A methionine one residue from the end of the chain marks this site on a galectin from the leopard gecko, Eublepharis macularius. It lies in the target's last strand, which forms the binding surface together with a strand and loop near the N-terminus.

Target sequence: MANTLLIKNLKKDANSIQVMGNLTRGAKGFTLSLGADASNLLICFKPDLTNGVILCKYKTGGKDGPEMSYPSSSFTPGTAAKMSFSFIGTEVDTQVTVTLPDNTQFQFNSQVNLDYIAYILVEGDFVVQSVTMA

Starting minibinder, 78 residues: DDRYVNIVKPKIELKDGRVYIKLKYREIESENDYDSDGEWQSASVVYNKDLEIEDYENFNLPDDTQEEIREVARSFFQ

Predicted starting complex, target first:
């Protein structure tokens, strides 16, 4: 399922997004992309359940930044999953704190700094039930 | 048509074939007035799969903003 969210005027000190939904049976992975549009992504968050890792990158002007890999076993096929993304920005980059379904966390440094999140896309073996921005 | 609003803290939920949207907004004087000190108002709307409004509360947003919110609901129905 693909979902696009267009919201302007996000307050800087309340920059967080929670996504809830269900992994399909036999899920192998999914991608959750957050940004201004398809070419300008703060984070492209890609759990790879086959390899037990989470891949993260950013995108600016259509060009991918470096892809980072984080080990994870927080996503179980056929189960509900909750994840959240908190943002702390500077003039030129954003630190994204990712909270996984088991409440463990990692941090991803994005070289993209946005005033607002206007684009959310979910692709793959995850069915979205809710999106909350705070 | 010259109404401007800030929107914060949206929550969008797909449930039982309906999209539920809650948010807070306030009136502002111009499109880029992010430092307004106006009072925030809570609003909600419920869309069915035909994108008809089934319920709402305090959903008095500008017409262009309402259309943007309707497009968000459409994306959840796929």
């Amino acid at each position: 399922m693909a979902n696009t969210l267009l919201i302007k005027n996000l307050k800087k000190d309340a920059n967080s997004i929670q996504v809830m939904g269900n992994l399909t049976r036999g899920a192998k992975g999914f991608t959750l992309s957050l940004g201004a549009d398809a070419s300008n992504l703060l984070i492209c968050f890609k759990p790879d359940l086959t390899n037990g890792v989470i891949l993260c990158k950013y995108k600016t002007g259509g060009k991918d930044g470096p892809e980072m890999s984080y080990p994870s076993s927080s996503f179980t096929p056929g189960t509900a999953a909750k994840m959240s993304f908190s943002f702390i920005g500077t003039e030129v980059d954003t630190q994204v704190t990712v909270t996984l379904p088991d409440n463990t966390q990692f941090q991803f440094n994005s070289q993209v700094n946005l005033d607002y999140i206007a684009y959310i896309l979910v692709e793959g073996d995850f069915v979205v039930q809710s999106v909350t921005m705070a | 048509d010259d109404r401007y609003v800030n929107i914060v803290k949206p929550k969008i939920e797909l449930k039982d074939g309906r999209v539920y949207i809650k948010l807070k907004y306030r009136e502002i004087e111009s499109e880029n007035d992010y430092d307004s000190d106006g009072e925030w108002q809570s609003a909600s709307v419920v869309y069915n799969k035909d994108l008809e409004i089934e319920d709402y509360e305090n959903f008095n947003l500008p017409d262009d903003t309402q259309e943007e919110i309707r497009e968000v609901a459409r994306s959840f129905f796929q």

The binder lays its first strand alongside the target's last, with backbone hydrogen bonds from Pro10, Ile12 and Leu14 to the target's Met133, Val131 and Gln129, respectively. From the binder's helix, Val72 rests on the target's Leu5, and Phe76 on its Val128 and Val131. Every structure and outcome here comes from computation, with nothing measured at the bench.

## Round 1: N6Q

Asn6, in the binder's first strand, has no consistent contact with the target. Relative to the starting design, predicted binding is essentially unchanged. The longer glutamine finds no partner either, and we keep Asn6.

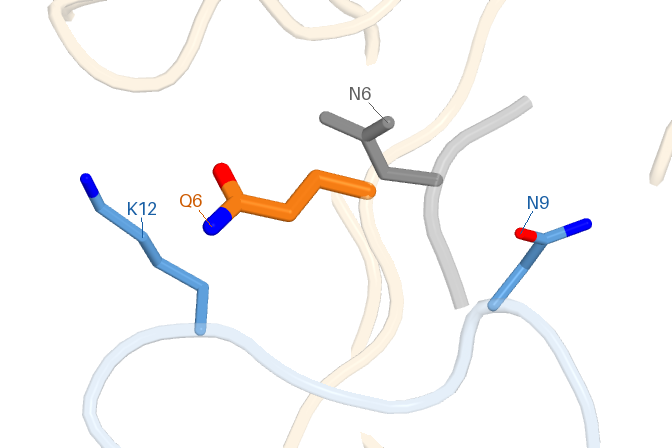
N6Q with the old side chain in gray, the new one in orange, and the target's Asn9 and Lys12 in blue. These views use one predicted model apiece and draw its polar contacts as dashes; the description keeps to bonds found in a majority of the models.

## Round 2: E68M

The binder's Glu68 sits on the helix, without a regular partner in this model. Should E68M be adopted, the target is expected to be held about as tightly. Methionine does reach the target's Leu6, Ile7 and Lys8, but the added contact brings no clear benefit, so Glu68 stays.

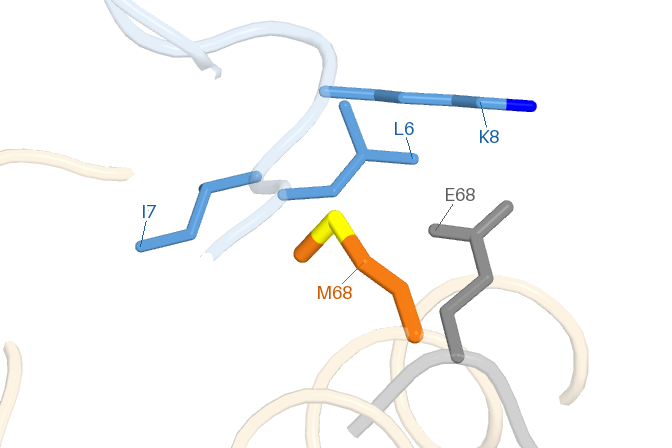
E68M beside the target's Leu6, Ile7 and Lys8.

## Round 3: L14M

The binder's Leu14 pairs through its backbone with the target's Gln129. With methionine there, computed binding holds steady. The hydrogen bond survives, as one might expect when similar nonpolar side chains are exchanged, and the edit is left behind.

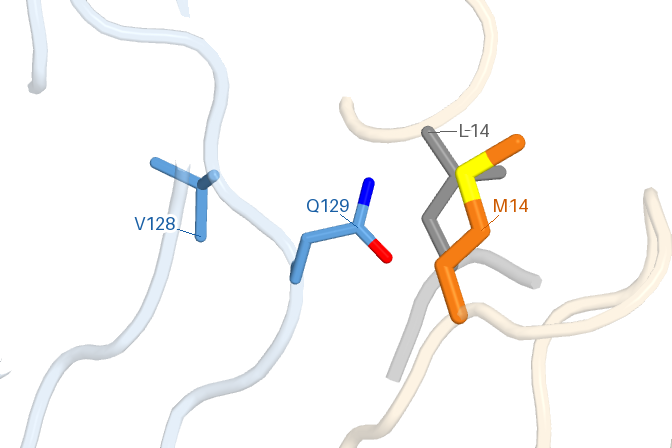
L14M near the target's Val128 and Gln129.

## Round 4: Q78Y

Gln78, the binder's last residue, only grazes the target's Met1 and Ala2. Against the best design so far, predicted binding deteriorates. The variant cannot be placed on the target with confidence, and such faint original contacts do not explain why. Gln78 remains.

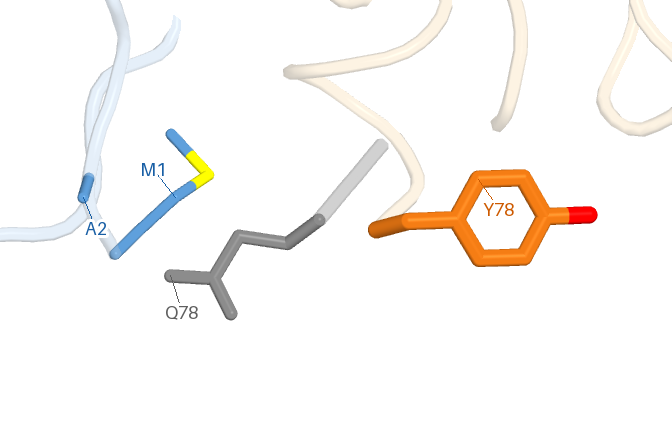
Q78Y laid onto the earlier design's pose, near the target's Met1 and Ala2.

## Round 5: L14K

Back at the binder's Leu14, with its backbone bond to the target's Gln129, we get a charged side chain. With L14K, the target is predicted to be held more tightly, and the edit is carried forward. The same bond persists and no new contact accounts for the gain. Perhaps this end of the strand is exposed enough to suit a flexible, charged residue better than leucine or methionine.

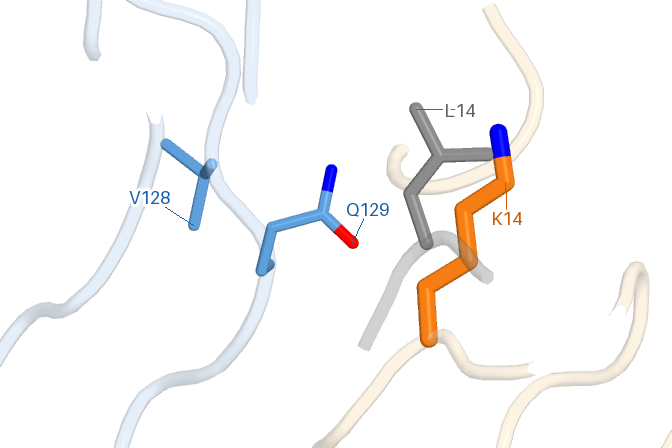
L14K alongside the target's Val128 and Gln129.

## Round 6: F76R

On the binder's helix, Phe76 now lies against the target's Leu5, Val128 and Val131. Computed binding falls sharply with arginine, and no reliable pose emerges. That patch is nonpolar, so the likely trouble is losing a ring that covers it and bringing in a charge that is costly to bury. We keep Phe76.

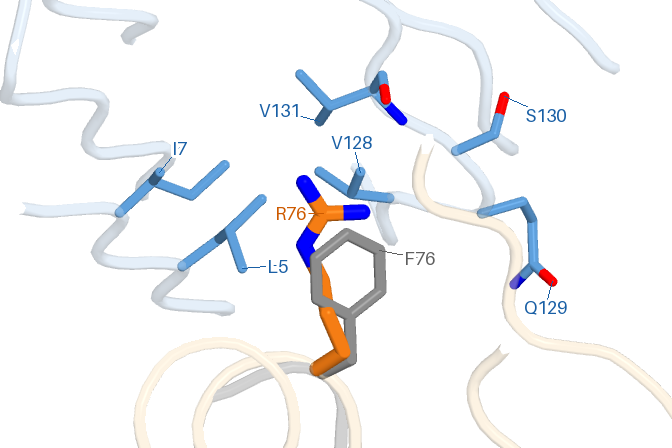
F76R laid onto the earlier design's pose, with the target's Leu5, Ile7 and Val128 through Val131.

## Round 7: I69L

Ile69, also on the binder's helix, makes no lasting contact with the target. Relative to the best design so far, predicted binding improves, and Leu69 is kept. It has no steady partner in this model either, and the binder's Phe76 even loses touch with the target's Val131, so the contacts offer no explanation. Leucine generally suits helices better than isoleucine, which may help.

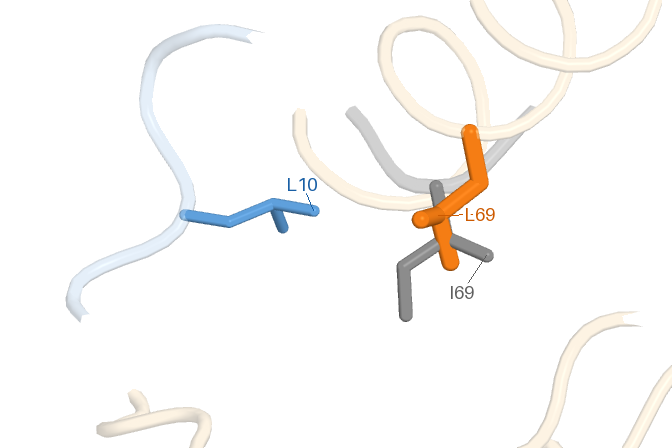
I69L near the target's Leu10.

## Round 8: K14Y

The binder's Lys14 holds the backbone pairing with the target's Gln129. Were tyrosine adopted here, the target would be held far more weakly, by prediction, and the complex has no trustworthy pose. Since leucine, methionine and lysine all preserve the pairing, a bulky, rigid ring may be what this position cannot fit. Lys14 stays.

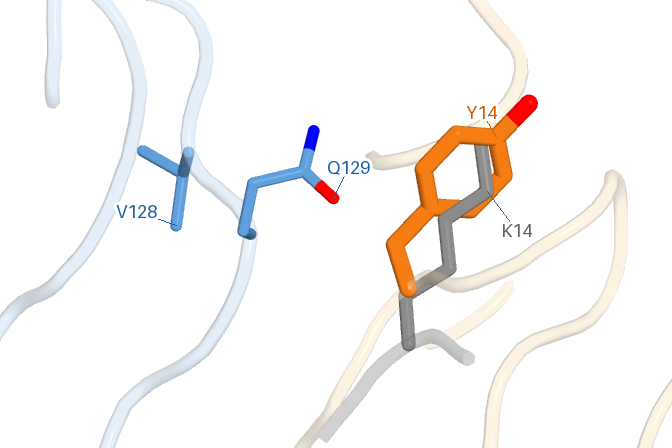
K14Y next to the target's Val128 and Gln129.

## Round 9: K9W

In the binder's first strand, Lys9 just brushes the target's Met133. Computed binding declines with tryptophan, so the edit is dropped. The ring settles on the target's Ala134, while the binder's Lys11 loses its contact with the target's Thr132. A large hydrophobe at the target's C-terminus may disturb the neighboring strand contacts.

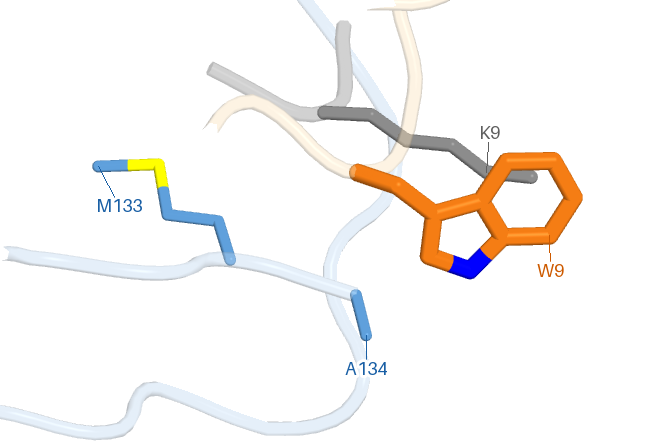
K9W with the target's Met133 and Ala134.

## Round 10: I12K

The binder's Ile12 sits in the middle of the paired stretch, hydrogen-bonded to the backbone of the target's Val131. Predicted binding deteriorates severely with lysine, leaving no dependable pose. Isoleucine favors strands, and here it probably faces the target's nonpolar surface, where a charge would be poorly solvated. Ile12 is retained.

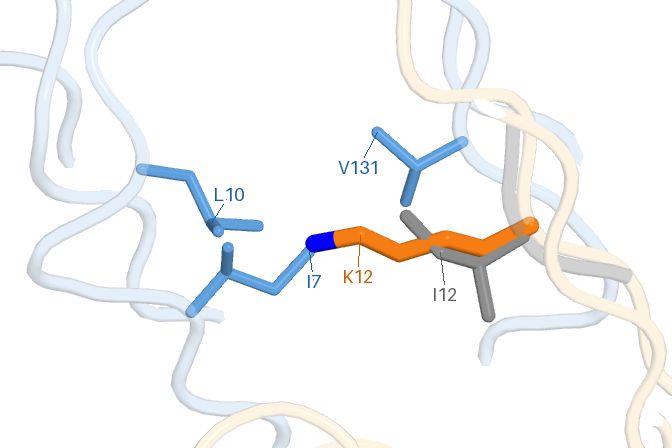
I12K laid onto the earlier design's pose, among the target's Ile7, Leu10 and Val131.

## Round 11: K11Y

The binder's Lys11 leans on the target's Thr132. With K11Y, the target is expected to be held more weakly, so lysine stays. Tyrosine touches both Ser130 and Thr132 of the target, and the binder's Lys14 gains a backbone hydrogen bond to the target's Gln129, but the binder's Tyr34 parts from the target's Lys11. These mixed changes do not clearly explain the decline; the small polar neighbors may simply offer a ring little.

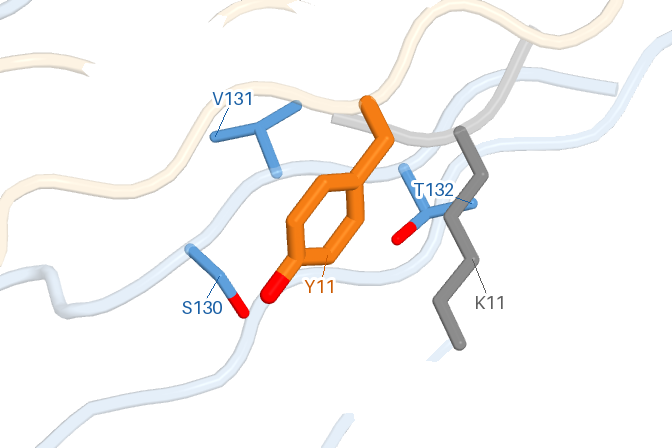
K11Y across from the target's Ser130, Val131 and Thr132.

## Round 12: E68W

In the current model, the binder's Glu68 hydrogen-bonds to the target's Asn9. Computed binding weakens with tryptophan, and the edit is set aside. The new residue bonds to the backbone of the target's Leu6 and lies against its Ile7 and Lys8. Methionine reaches those same residues without penalty, so bulk and rigidity are the likelier problem.

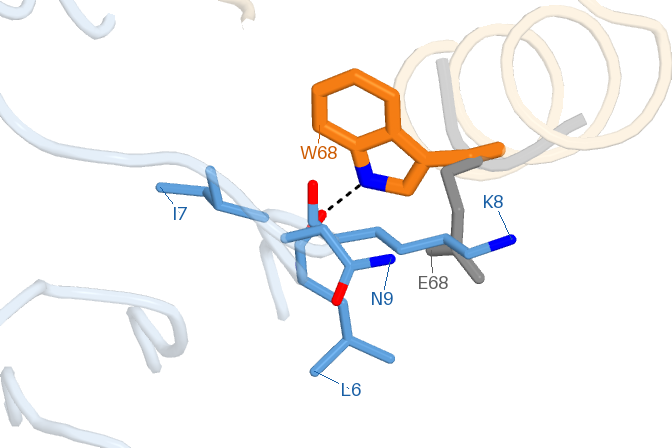
E68W beside the target's Leu6, Ile7, Lys8 and Asn9.

## Round 13: Y34L

Tyr34, in a binder loop, both hydrogen-bonds to and rests against the target's Lys11. Relative to the best design so far, predicted binding is about the same. Leucine gives up both interactions, which suggests that this peripheral contact contributes little. Tyr34 remains.

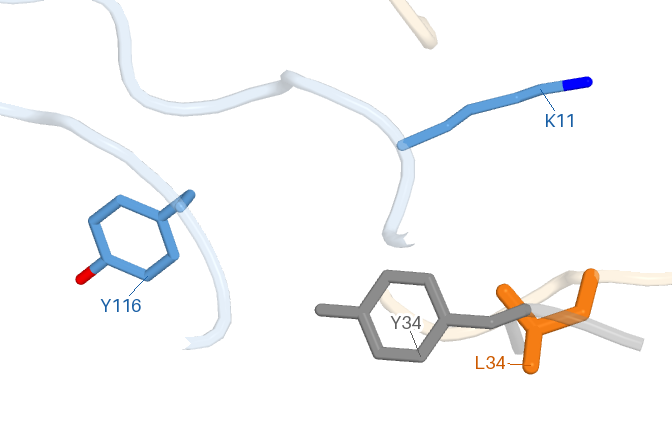
Y34L near the target's Lys11 and Tyr116.

## Round 14: P10I

The binder's Pro10 meets the target's Met133 through both a backbone hydrogen bond and side-chain packing. With isoleucine, the target is predicted to be held much more tightly, and P10I is carried forward.

Ile10 keeps both interactions, and the pose shifts. The binder's Val8 gains a backbone hydrogen bond to the target's Lys12, its Lys9 settles on the target's Ala134, and its Ser75 bonds to the backbone of the target's Leu6, while its Tyr34 leaves the target's Lys11. Proline lacks an amide hydrogen and distorts strands, so isoleucine probably allows a more regular strand while still giving Met133 a nonpolar partner.

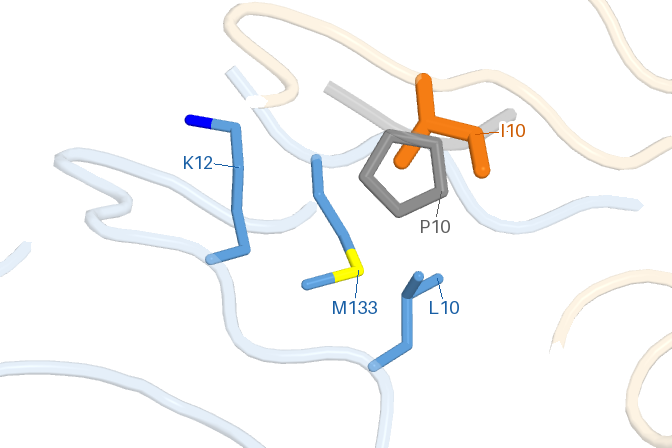
P10I with the target's Leu10, Lys12 and Met133.

## Round 15: D63S

Asp63, on the binder's helix, has no steady contact with the target. Computed binding holds level with serine, which makes none either. The binder's Ser75 stops packing against the target's Leu6, apparently at little cost, and we stay with Asp63.

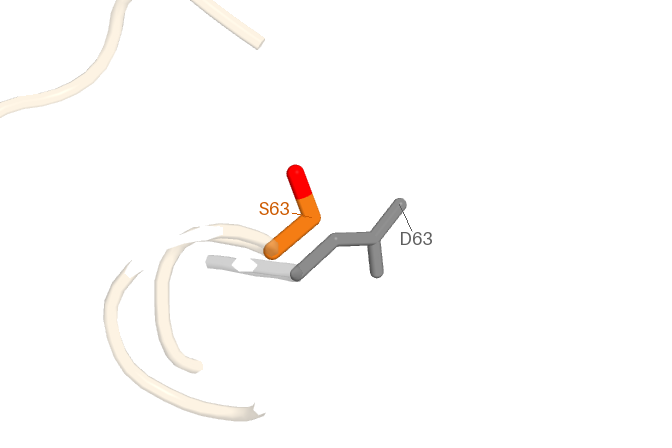
D63S, with no target residue close enough to be drawn.

## Round 16: I10K

The binder's Ile10 pairs with and packs against the target's Met133. Predicted binding deteriorates with lysine, so Ile10 stays. The backbone bond survives, but the packing goes and the pose moves. The binder's Val8, Val72 and Phe76 lose their contacts with the target's Lys12, Ile7 and Leu5, respectively. Restoring the amide hydrogen thus seems to be only part of what this position needs; a nonpolar side chain appears to matter too.

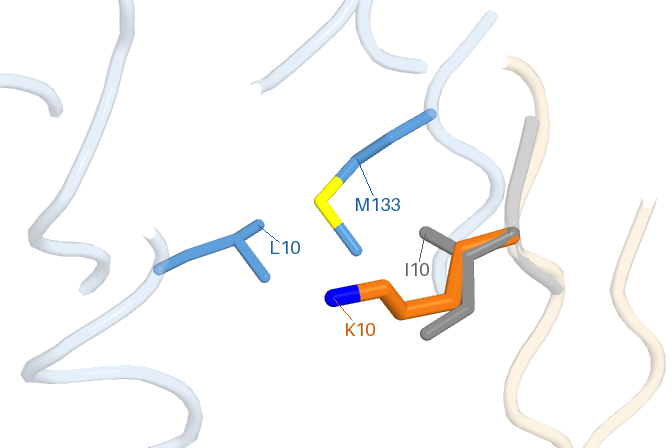
I10K near the target's Leu10 and Met133.

## Round 17: K9I

The binder's Lys9 now rests on the target's Ala134. Should isoleucine replace it, the expected hold on the target is far weaker, so we keep lysine. In a shifted pose, Ile9 packs against the target's Met133 and the binder's Ile10 no longer does. The binder's Val8 also loses its bond to the target's Lys12, and its Ser75 its packing on the target's Leu6. As with tryptophan, a hydrophobe here seems to pull the strand from its preferred seating.

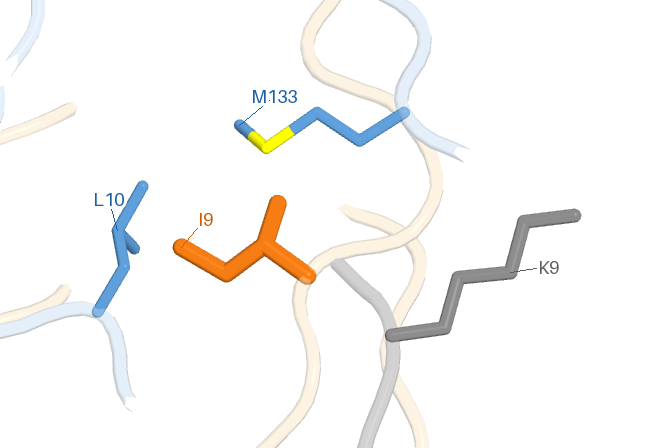
K9I with the old binder laid onto the new pose, near the target's Leu10 and Met133.

## Round 18: E68D

The binder's Glu68 lies against the target's Asn9 at this stage. Computed binding holds steady with aspartate, and Glu68 is kept. The shorter acid hardly reaches Asn9, so that contact looks dispensable, in keeping with the tolerance for methionine.

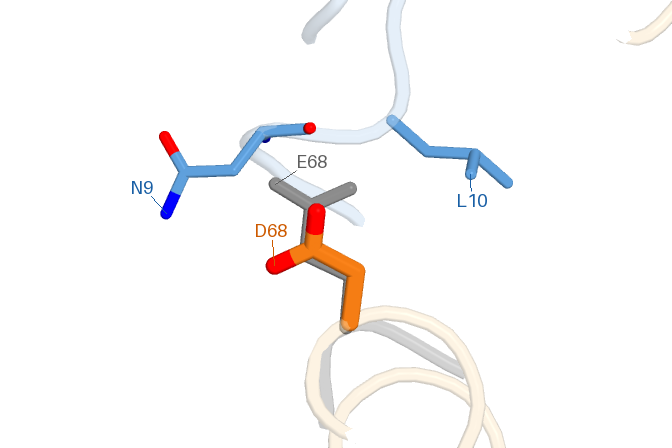
E68D near the target's Asn9 and Leu10.

## What the target wants

The best design overall carries P10I/L14K/I69L. It has a confidently modelled interface and is predicted to bind far better than the start.

Final sequence: DDRYVNIVKIKIEKKDGRVYIKLKYREIESENDYDSDGEWQSASVVYNKDLEIEDYENFNLPDDTQEELREVARSFFQ

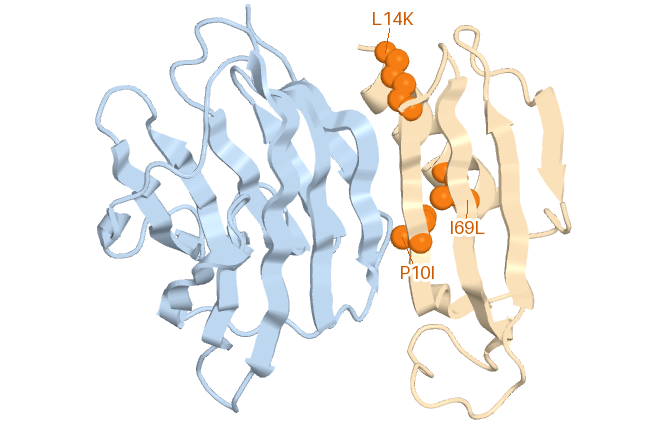
The whole final complex, with the target in pale blue, the binder in pale orange and the side chains that differ from the start as orange spheres.

Above all, the predictions favor a regular binder strand whose positions 10, 12 and 14 pair with the backbone of the target's Met133, Val131 and Gln129. Positions 10 and 12 do best with isoleucine, which is nonpolar and suits strands; lysine is disfavored at both, as is proline at 10. Position 14 prefers lysine, tolerates leucine or methionine, and fares badly with tyrosine. Binder positions 9 and 11, over the target's Ala134 and Thr132, prefer lysine to the hydrophobic or aromatic replacements tried.

On the binder's helix, the predictions favor nonpolar cover for the target's nonpolar residues. In the final model, Phe76 lies over the target's Leu5, Val128 and Val131, Val72 on its Ile7, and Leu69 on its Leu10. Arginine at 76 is strongly disfavored.

Binder positions 6, 34, 63 and 68 accept modest changes with little predicted effect. What to avoid is charge on the nonpolar face and new aromatic bulk around the edges, at binder positions 9, 11, 14, 68 and 78, where predicted binding suffers even when the ring adds contacts.